# A nanobody against a bacterial glycosyltransferase family 2 protein: reading the interface one design at a time

Our target today is a glycosyltransferase family 2 protein from Blastocatellia, and the sequence shown may be just one domain of it.

Target sequence: MDEDARVQMLHGDLLHYSVHGAAHHHRMIGERYAPLAARQMFERGRRTSPLQIALAGPAAWARSFLLKGGFRDGLAGFSIASFAAHHAFLKHLLLWERQQKKESEVRSQKSE

The binder is a nanobody, a single antibody domain that reaches its target mostly through three loops, CDR1, CDR2 and CDR3.

Starting binder sequence: EVQLVESGGGLVQAGGSLRLSCVASGIILKDDLLAWYRQPPGNERDWVATIDDEVTYYADSVKGRFTVSRDNAKNTLYLQMNSLEPEDTATYYCWDFDRGIWGQGTLVTVSS

Folding the sequences together gives this model.
């Protein structure tokens, strides 16, 4: 590891380590962030649709990479935007699954 | 200049409380997924807490003792730390998931 990157000037630009934790961030999105966000969205009555699912990822990617300047950071910026896209897509997909499960339970006999 | 600046660290006795602040400049924190990490002396940086919109997440070791929050009007992320233990001694960093940037850190020392 580059010690200069760890020490960083006291000016606060520490972007180098975001790519470093890719496996960690992937696990956090899949195991904690998306499922809990979808559950809370569902409990508050928020709904999603196939169009919103399709657009959530691209919109989050563009927000991170283009609007928030991720393009300035090369692979790290691209990777961060891609994680943001994955998170947005997955939480909408999981919200949709909760909506479909609820409607199925209302309309049919429950098993188990 | 884009940066995140942590403050509020210091020396505190076990059982005490501290509130950490992370103030952003050059960017707006609203709608970003934000997190606190900590690096104990001689160890790797560990995840502490995350806030995504209204949903909060905590590492098991800090649940019930730490509270993450944000004040969008002040562009500031907070970590309220109660019932501090010596093992909470670390440098605490804020992190913006959407932008992939870290702050410079604030040292928290919890004495017996």
């Amino acid at each position: 590891m580059d010690e200069d990157a760890r020490v960083q000037m006291l000016h606060g630009d520490l972007l180098h380590y975001s790519v470093h934790g890719a496996a960690h961030h992937h696990r956090m999105i899949g195991e904690r962030y998306a499922p809990l966000a979808a559950r809370q969205m569902f409990e508050r009555g928020r709904r999603t649709s196939p169009l919103q699912i399709a657009l959530a990822g691209p919109a989050a990617w563009a927000r991170s990479f283009l609007l928030k300047g991720g393009f300035r950071d090369g692979l790290a910026g691209f990777s961060i935007a891609s994680f943001a896209a994955h998170h947005a897509f997955l939480k909408h997909l999981l919200l949709w699954e909760r909506q479909q499960k609820k409607e199925s339970e209302v309309r049919s006999q429950k098993s188990e | 200049e884009v940066q995140l600046v942590e403050s509020g660290g210091g020396l505190v006795q076990a059982g005490g409380s501290l509130r950490l602040s992370c103030v952003a400049s050059g960017i707006i924190l609203k709608d970003d997924l934000l997190a606190w990490y900590r690096q104990p002396p001689g160890n790797e940086r560990d995840w502490v807490a995350t806030i995504d919109d209204e949903v909060t997440y905590y590492a098991d070791s800090v649940k019930g003792r730490f509270t993450v929050s944000r004040d969008n009007a002040k562009n500031t992320l907070y970590l309220q730390m109660n019932s501090l233990e010596p093992e909470d001694t670390a440098t605490y960093y804020c992190w913006d998931f959407d932008r992939g940037i870290w702050g410079q850190g604030t040292l928290v020392t919890v004495s017996s």

Both chains are numbered sequentially. Every structure and every verdict on binding in this talk is computed; nothing has been measured at the bench.

Let's look at how the starting design is modelled to sit. It lies across target helices rich in Arg, Lys and His, with greasy patches between them. In CDR1, binder Asp32 forms a salt bridge with target Lys68, and Leu33 packs against target Tyr33. In CDR2, Tyr57 covers target Arg32, Tyr33 and Leu36, Glu54 pairs with Arg44, and Val55 rests on Gln40. In CDR3, Phe97 settles among Ile29, Phe83 and Ala84, while Asp98 pairs with Lys68. Binder Arg99 is less comfortable: it lies against Lys68, like charge beside like charge.

Each design below is compared with the parent sequence, meaning the best one so far.

## Design 1: T50S/V55D/G100F

The predicted effect of T50S/V55D/G100F on affinity is strongly detrimental, so the parent sequence stays as it is. In the parent, Thr50 and Val55 in CDR2 touch target Tyr33 and Gln40, and Gly100 in CDR3 only grazes Ser18 and Ile80. The model can't place the variant reliably, so its new contacts are unknown. One plausible factor is that V55D trades a nonpolar contact for a charge.

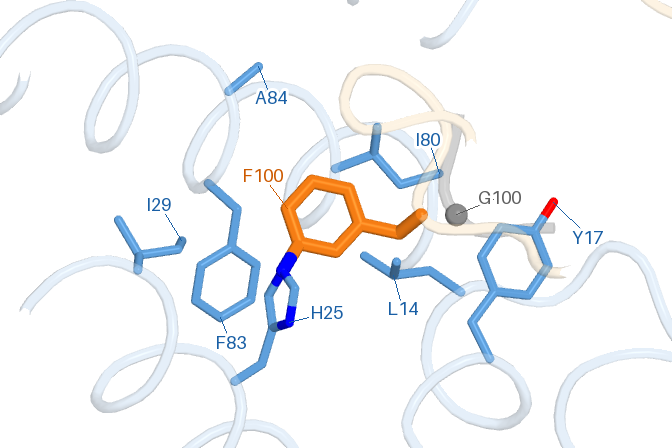
Close-up of G100F, with the old side chain in gray, the new one in orange and target residues including His25, Ile29, Ile80, Phe83 and Ala84 in blue. In every panel, a dashed line is a polar contact in that particular model; a bond that most other predictions lack is treated as absent in the text.

## Design 2: L33Y/R99Y/I101M

Against the parent sequence, L33Y/R99Y/I101M likely loses on binding, by a plain margin, and is not kept. Leu33 sits on target Tyr33, Arg99 lies against Lys68, and Ile101 in CDR3 has no steady contact. Again the model offers no dependable placement. The R99Y mutation removes a like-charge clash, so the parent's contacts don't explain the decline.

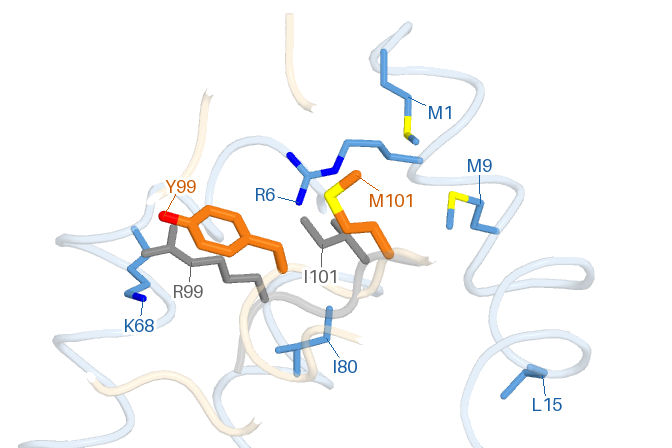
Close-up of R99Y and I101M, with target residues including Met9, Leu15, Lys68 and Ile80.

## Design 3: Y57R/G100A

The Y57R/G100A pair seems, by prediction, to hurt binding badly, and the parent sequence is unchanged. Tyr57 in CDR2 packs on target Arg32, Tyr33 and Leu36, and its side chain hydrogen-bonds to the backbone of Tyr33. No reliable pose shows what Arg57 does instead. Our inference is that a positive charge suits this spot poorly, with target Arg32 right there.

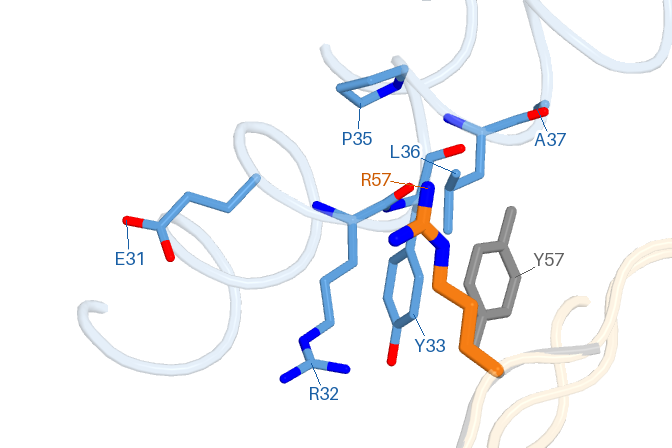
Close-up of Y57R, the variant laid onto the earlier design's pose, with target residues including Arg32, Tyr33, Leu36 and Ala37.

## Design 4: L33V/Y57P

A change is made to the binder: L33V/Y57P. The predicted outcome for binding is a clear improvement, and this becomes the new parent sequence. Val33 now only grazes target His87, and Pro57 keeps Leu36 but gives up Tyr33. The whole pose shifts, though. Framework residues Tyr37 and Trp47 take up contacts with target Tyr33, and Glu44 packs on His20. Perhaps the smaller side chains let the binder resettle, but we can't say which mutation matters more.

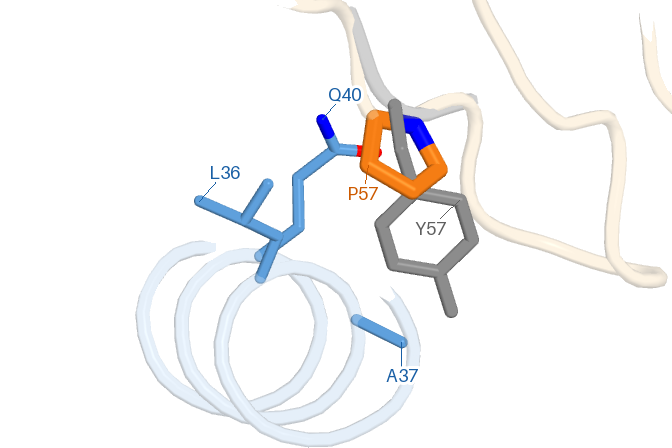
Close-up of Y57P, the old binder laid onto the new pose, with target residues Leu36, Ala37 and Gln40.

## Design 5: D52Y/I101A

The predicted effect of D52Y/I101A on affinity is heavily detrimental, and both mutations are dropped. In the shifted pose, Asp52 in CDR2 forms a salt bridge with target Lys91. Ile101 still has no steady partner. The variant's own pose can't be trusted, but Tyr carries no negative charge to offer Lys91, which may be part of the loss.

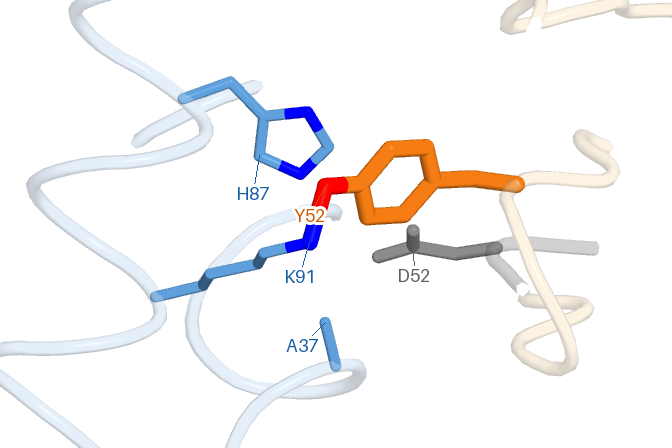
Close-up of D52Y, with target residues Ala37, His87 and Lys91.

## Design 6: D31E/R99H

Against the parent sequence, D31E/R99H likely loses on binding, plainly though not drastically, so we go back to the parent. Here we do have a pose. Glu31 in CDR1, where Asp31 only brushed Lys68, gains a salt bridge and a backbone hydrogen bond with target Arg63. His99 still packs on Lys68. Meanwhile Asp98 loses its salt bridge with Lys68, and Trp47 leaves Arg32. It may be that charge pairing is being moved around more than added.

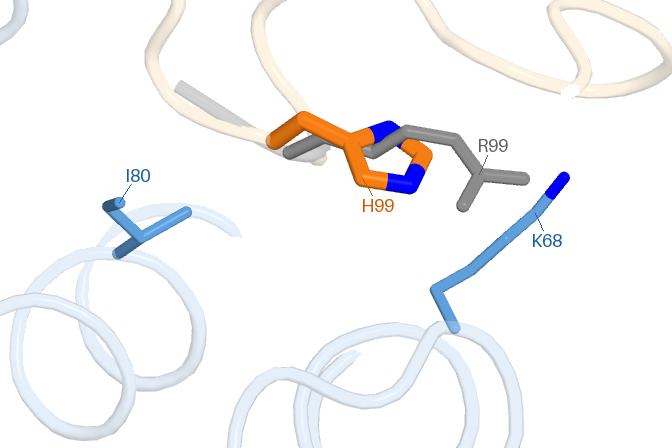
Close-up of R99H, with target residues Lys68 and Ile80.

## Design 7: D98W/R99L

The D98W/R99L pair seems, in the model, to hurt binding, a plain decline, and it isn't carried forward. Trp98 finds plenty to touch, packing on target Ala60, Arg63 and Ala84 and keeping the backbone hydrogen bond to Ser64. Leu99 stays on Lys68. What disappears is Asp98's salt bridge with Lys68. A likely reading is that extra aromatic surface doesn't make up for the missing negative charge.

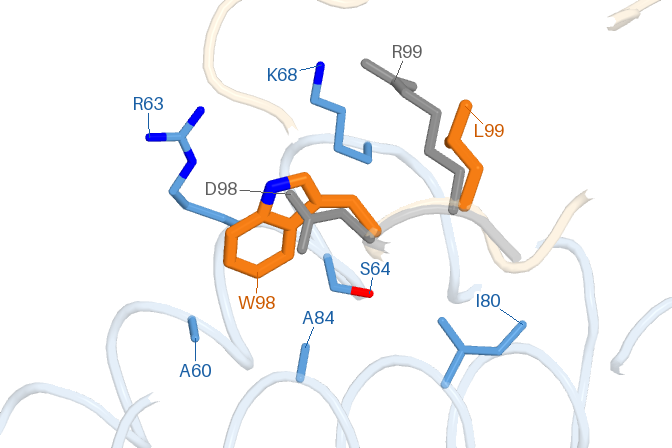
Close-up of D98W and R99L, with target residues including Ala60, Arg63, Ser64, Lys68 and Ala84.

## Design 8: V55Q/D98A

A change is made to the binder: V55Q/D98A. The predicted outcome for binding is a steep decline, and the parent sequence holds. Val55 packs on target Ala37, Gln40 and Met41, and Asp98 pairs with Lys68. The variant has no pose we can rely on. Still, one mutation puts a polar side chain on a partly greasy surface and the other deletes a charge, and either could plausibly cost binding.

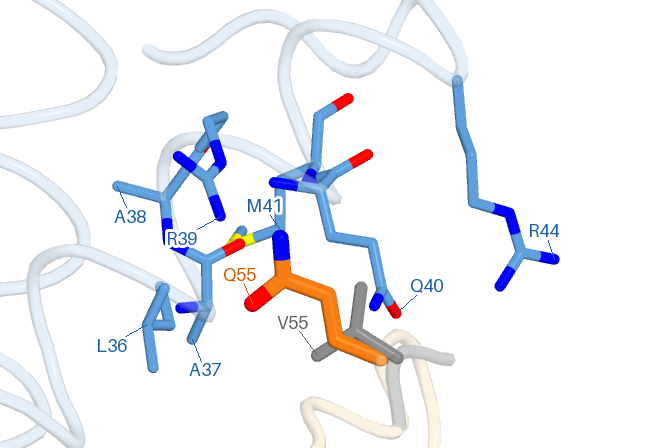
Close-up of V55Q, the variant laid onto the earlier design's pose, with target residues including Ala37, Gln40, Met41 and Arg44.

## Design 9: D32E/V33R

The predicted effect of D32E/V33R on affinity is detrimental, by a plain margin, and neither mutation is kept. Glu32 holds the salt bridge to target Lys68. Arg33 gains a hydrogen bond to His87 but lies near Arg63 and Lys91, two more positive charges. Over in CDR3, Phe97 loses its packing on His25, Ile29 and Phe83. The like charges around Arg33 are a reasonable suspect.

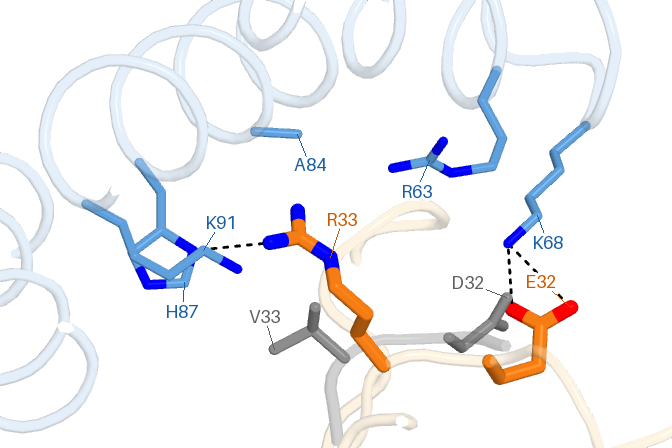
Close-up of V33R and D32E, with target residues including Arg63, Lys68, His87 and Lys91.

## Design 10: E54D/P57Q/R99L

Against the parent sequence, E54D/P57Q/R99L likely loses on binding, and by a lot, so the parent remains. Locally this is a surprise. Asp54 keeps its salt bridge with target Arg46 and adds one with Arg44. Gln57 stays on Leu36 and gains a hydrogen bond to the backbone of Tyr33. Elsewhere, Val55 leaves Met41 and Asp98 loses its salt bridge with Lys68. Those losses may contribute, but the contacts don't really account for so large a drop.

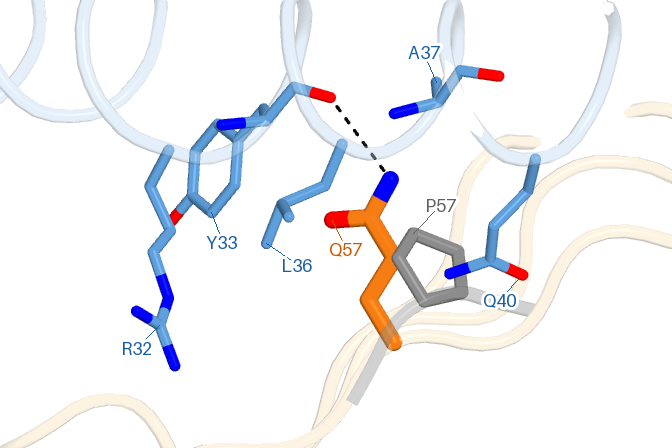
Close-up of P57Q, with target residues including Arg32, Tyr33, Leu36 and Gln40.

## Design 11: D52H/F97Y

The D52H/F97Y pair seems, by prediction, to hurt binding severely, and the parent sequence is untouched. Asp52 forms the salt bridge with target Lys91, and Phe97 is surrounded by His25, Ile29, Tyr33, Phe83, Ala84 and His87. The new pose is too uncertain to read. F97Y adds a polar hydroxyl to a ring in a largely greasy pocket, which may be unwelcome, and D52H removes a negative charge.

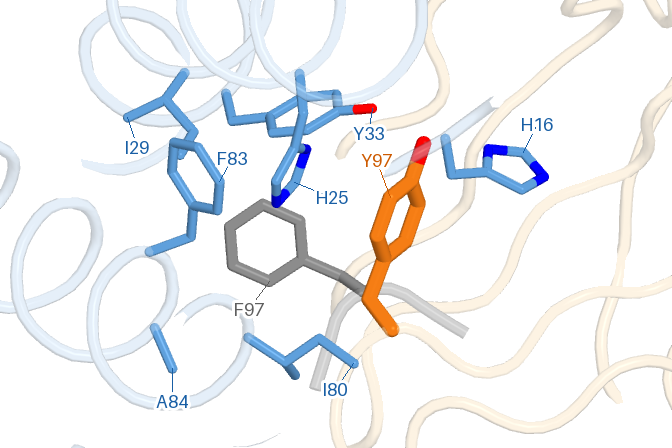
Close-up of F97Y, with target residues including His25, Ile29, Tyr33, Phe83 and Ala84.

## Design 12: I27V/P57F/R99G

A change is made to the binder: I27V/P57F/R99G. The predicted outcome for binding is a clear improvement, and all three mutations enter the parent sequence. Phe57 packs on target Tyr33, Leu36 and Ala37, where Pro57 reached only Leu36. Gly99 merely grazes Lys68 and Ile80, and Val27 brushes Lys68. In CDR1, Asp32 adds a salt bridge with Arg63, though Glu54 gives up its own with Arg46. The broader aromatic contact at 57 is a likely contributor, but nothing here isolates it.

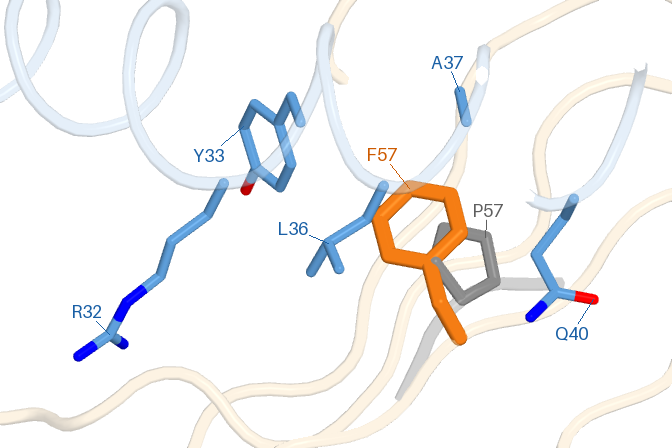
Close-up of P57F, with target residues including Tyr33, Leu36, Ala37 and Gln40.

## Design 13: V55N/F97L

The predicted effect of V55N/F97L on affinity is strongly detrimental, and the parent sequence stands. Asn55 does reasonably well on paper, packing on target Ala37 and Gln40 and hydrogen-bonding to Arg44. Leu97 does not: it only grazes His25 and Ile80, where Phe97 packed against five residues. Leu is greasy but has no ring, so it probably fills this pocket less well.

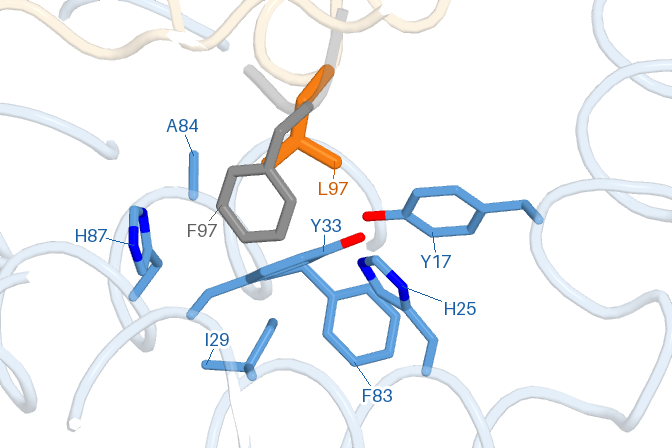
Close-up of F97L, with target residues including His25, Ile29, Tyr33, Phe83 and His87.

## Design 14: E54D/F57Y

Against the parent sequence, E54D/F57Y likely wins on binding, by a clear margin, and both mutations are carried forward. Asp54 keeps the salt bridge with target Arg44 and adds one with Arg46. Tyr57 holds Phe57's packing on Tyr33, Leu36 and Ala37, and its side chain adds a hydrogen bond to the backbone of Tyr33. The only listed loss is Thr50's packing on Tyr33. The added polar contacts plausibly help, though the two mutations can't be separated.

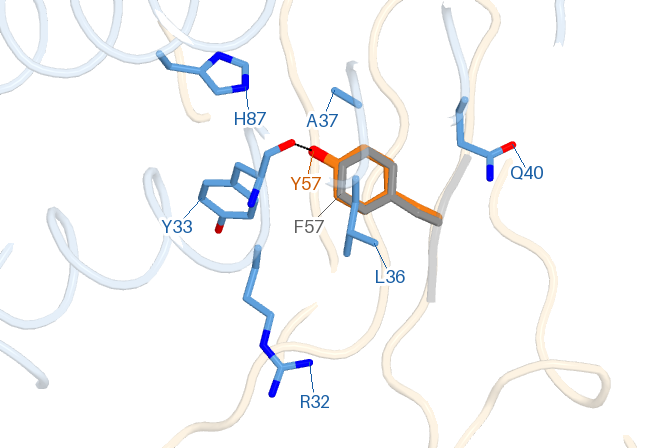
Close-up of F57Y, with target residues including Arg32, Tyr33, Leu36 and Ala37.

## Design 15: D32L/V33L/Y57R

The D32L/V33L/Y57R trio seems, by prediction, to hurt binding badly, so the parent sequence carries on. Asp32 forms salt bridges with target Arg63 and Lys68, Val33 grazes His87, and Tyr57 has the contacts we've just seen. No trustworthy pose exists for the variant. Swapping a negative charge for Leu and an aromatic ring for a positive charge, on a surface this basic, plausibly counts against it.

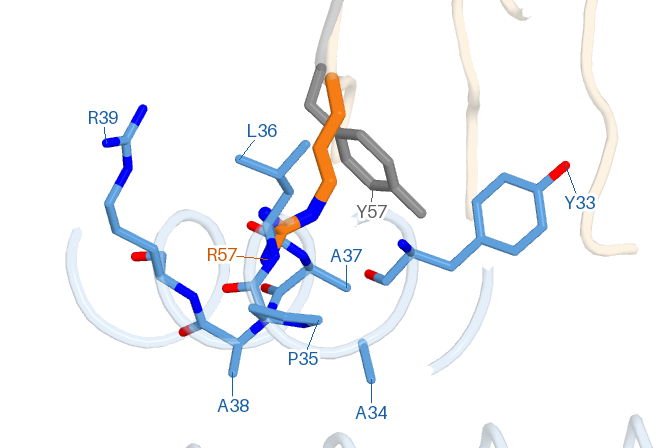
Close-up of Y57R, the variant laid onto the earlier design's pose, with target residues including Tyr33, Leu36, Ala37 and Arg39.

## Design 16: F97Y/D98E/G99R

A change is made to the binder: F97Y/D98E/G99R. The predicted outcome for binding is a large decline, and the parent sequence is retained. Tyr97 keeps only target Tyr33 out of Phe97's six neighbors. Glu98 holds both the salt bridge with Arg63 and the backbone hydrogen bond to Ser64. Arg99 packs on Lys68 but brings back the like charge. The collapse of packing around position 97 is the most visible loss.

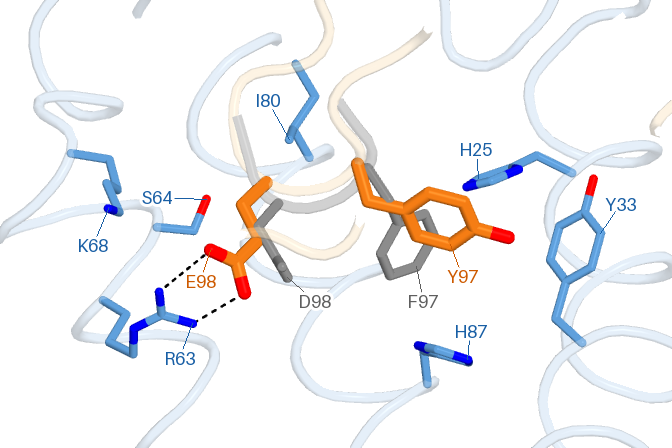
Close-up of F97Y and D98E, with target residues including His25, Tyr33, Arg63, Ser64 and His87.

## Design 17: Y57D/D98G

The predicted effect of Y57D/D98G on affinity is heavily detrimental, and neither mutation survives. Asp57 gains a salt bridge with target Arg32, but it loses Tyr33 and Ala37 and keeps only Leu36 from the old packing. Gly98 retains the backbone hydrogen bond to Ser64 and loses the salt bridge with Arg63. It seems that one new ion pair at 57 can't replace a broad aromatic contact.

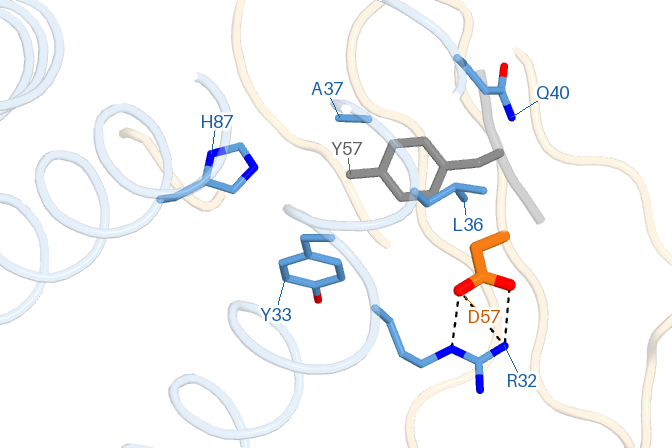
Close-up of Y57D, with target residues including Arg32, Tyr33, Leu36 and Ala37.

## Design 18: K30R/G99A/G100A

Against the parent sequence, K30R/G99A/G100A likely loses on binding, plainly, and the parent stays. Arg30 drops the backbone hydrogen bond that Lys30 makes to target Arg63. Ala99 packs on Lys68 and Ala100 on Ile80, so CDR3 actually gains contact. Trp47, however, leaves Arg32. Perhaps even a methyl group is slightly too bulky in this stretch, but the contacts leave that open.

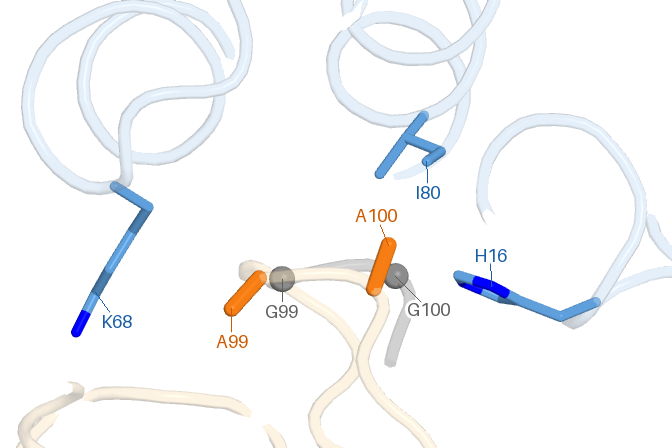
Close-up of G100A and G99A, with target residues His16, Lys68 and Ile80.

## Design 19: V55G/D98E

The V55G/D98E pair seems, in the model, to hurt binding severely, and the parent sequence is kept. Gly55 has no steady contact, where Val55 packs on target Gln40, Met41 and Arg44. Glu98 now merely grazes Ser64 and Lys68, and the salt bridge with Arg63 is gone. The pose shifts as well, and Trp47 loses Met28 and Arg32. With no side chain at 55, a nonpolar contact is simply missing, which likely matters.

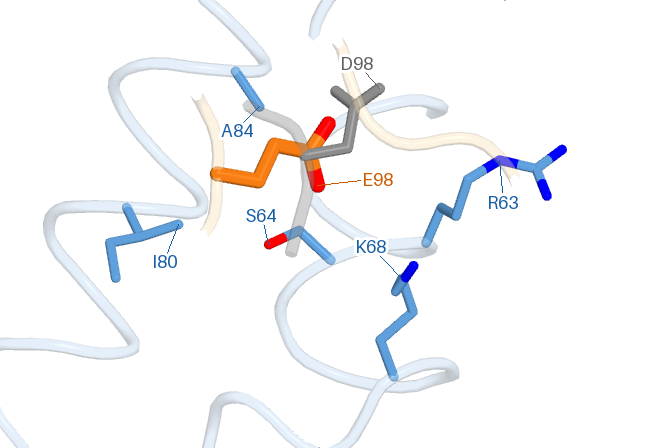
Close-up of D98E, with target residues including Arg63, Ser64, Lys68 and Ala84.

## The best design, and what this target wants

The best design overall is the one from E54D/F57Y, predicted to bind far better than the start. It differs from the start by I27V, L33V, E54D and R99G; position 57 has traveled through Pro and Phe back to Tyr.

Final binder sequence: EVQLVESGGGLVQAGGSLRLSCVASGVILKDDVLAWYRQPPGNERDWVATIDDDVTYYADSVKGRFTVSRDNAKNTLYLQMNSLEPEDTATYYCWDFDGGIWGQGTLVTVSS

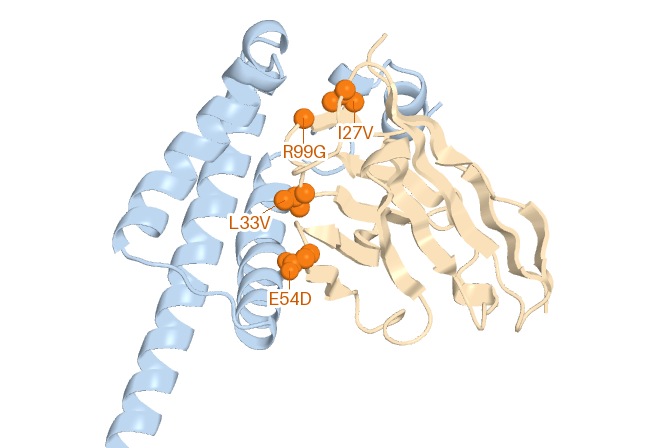
The whole final complex, target in pale blue and binder in pale orange, with the side chains that differ from the start as orange spheres.

So what do the predictions favor? First, negative charge facing the target's basic residues. Asp32 meets Arg63 and Lys68, Asp52 meets Lys91, Asp54 meets Arg44 and Arg46, and Asp98 meets Arg63. Every design that alters 32, 52 or 98 loses, although always with other mutations alongside.

Second, the right greasy shapes. Position 97 favors Phe; Tyr and Leu both appear only in losing designs. Position 57 favors a broad aromatic, ideally Tyr, which also hydrogen-bonds to the backbone of target Tyr33. Pro serves for a while, but Arg, Gln and Asp all travel with losses. Position 55 favors Val over Asp, Gln, Asn or Gly.

Third, restraint. Val at 33 and Gly at 99 arrive with improvements, and Gly100 is never replaced successfully. Avoid adding positive charge at 33, 57 or 99, where target Arg or Lys lies close by. And don't simply count contacts: several losing designs gain some. Because mutations mostly came in groups, treat these as well-supported leads, not isolated proofs.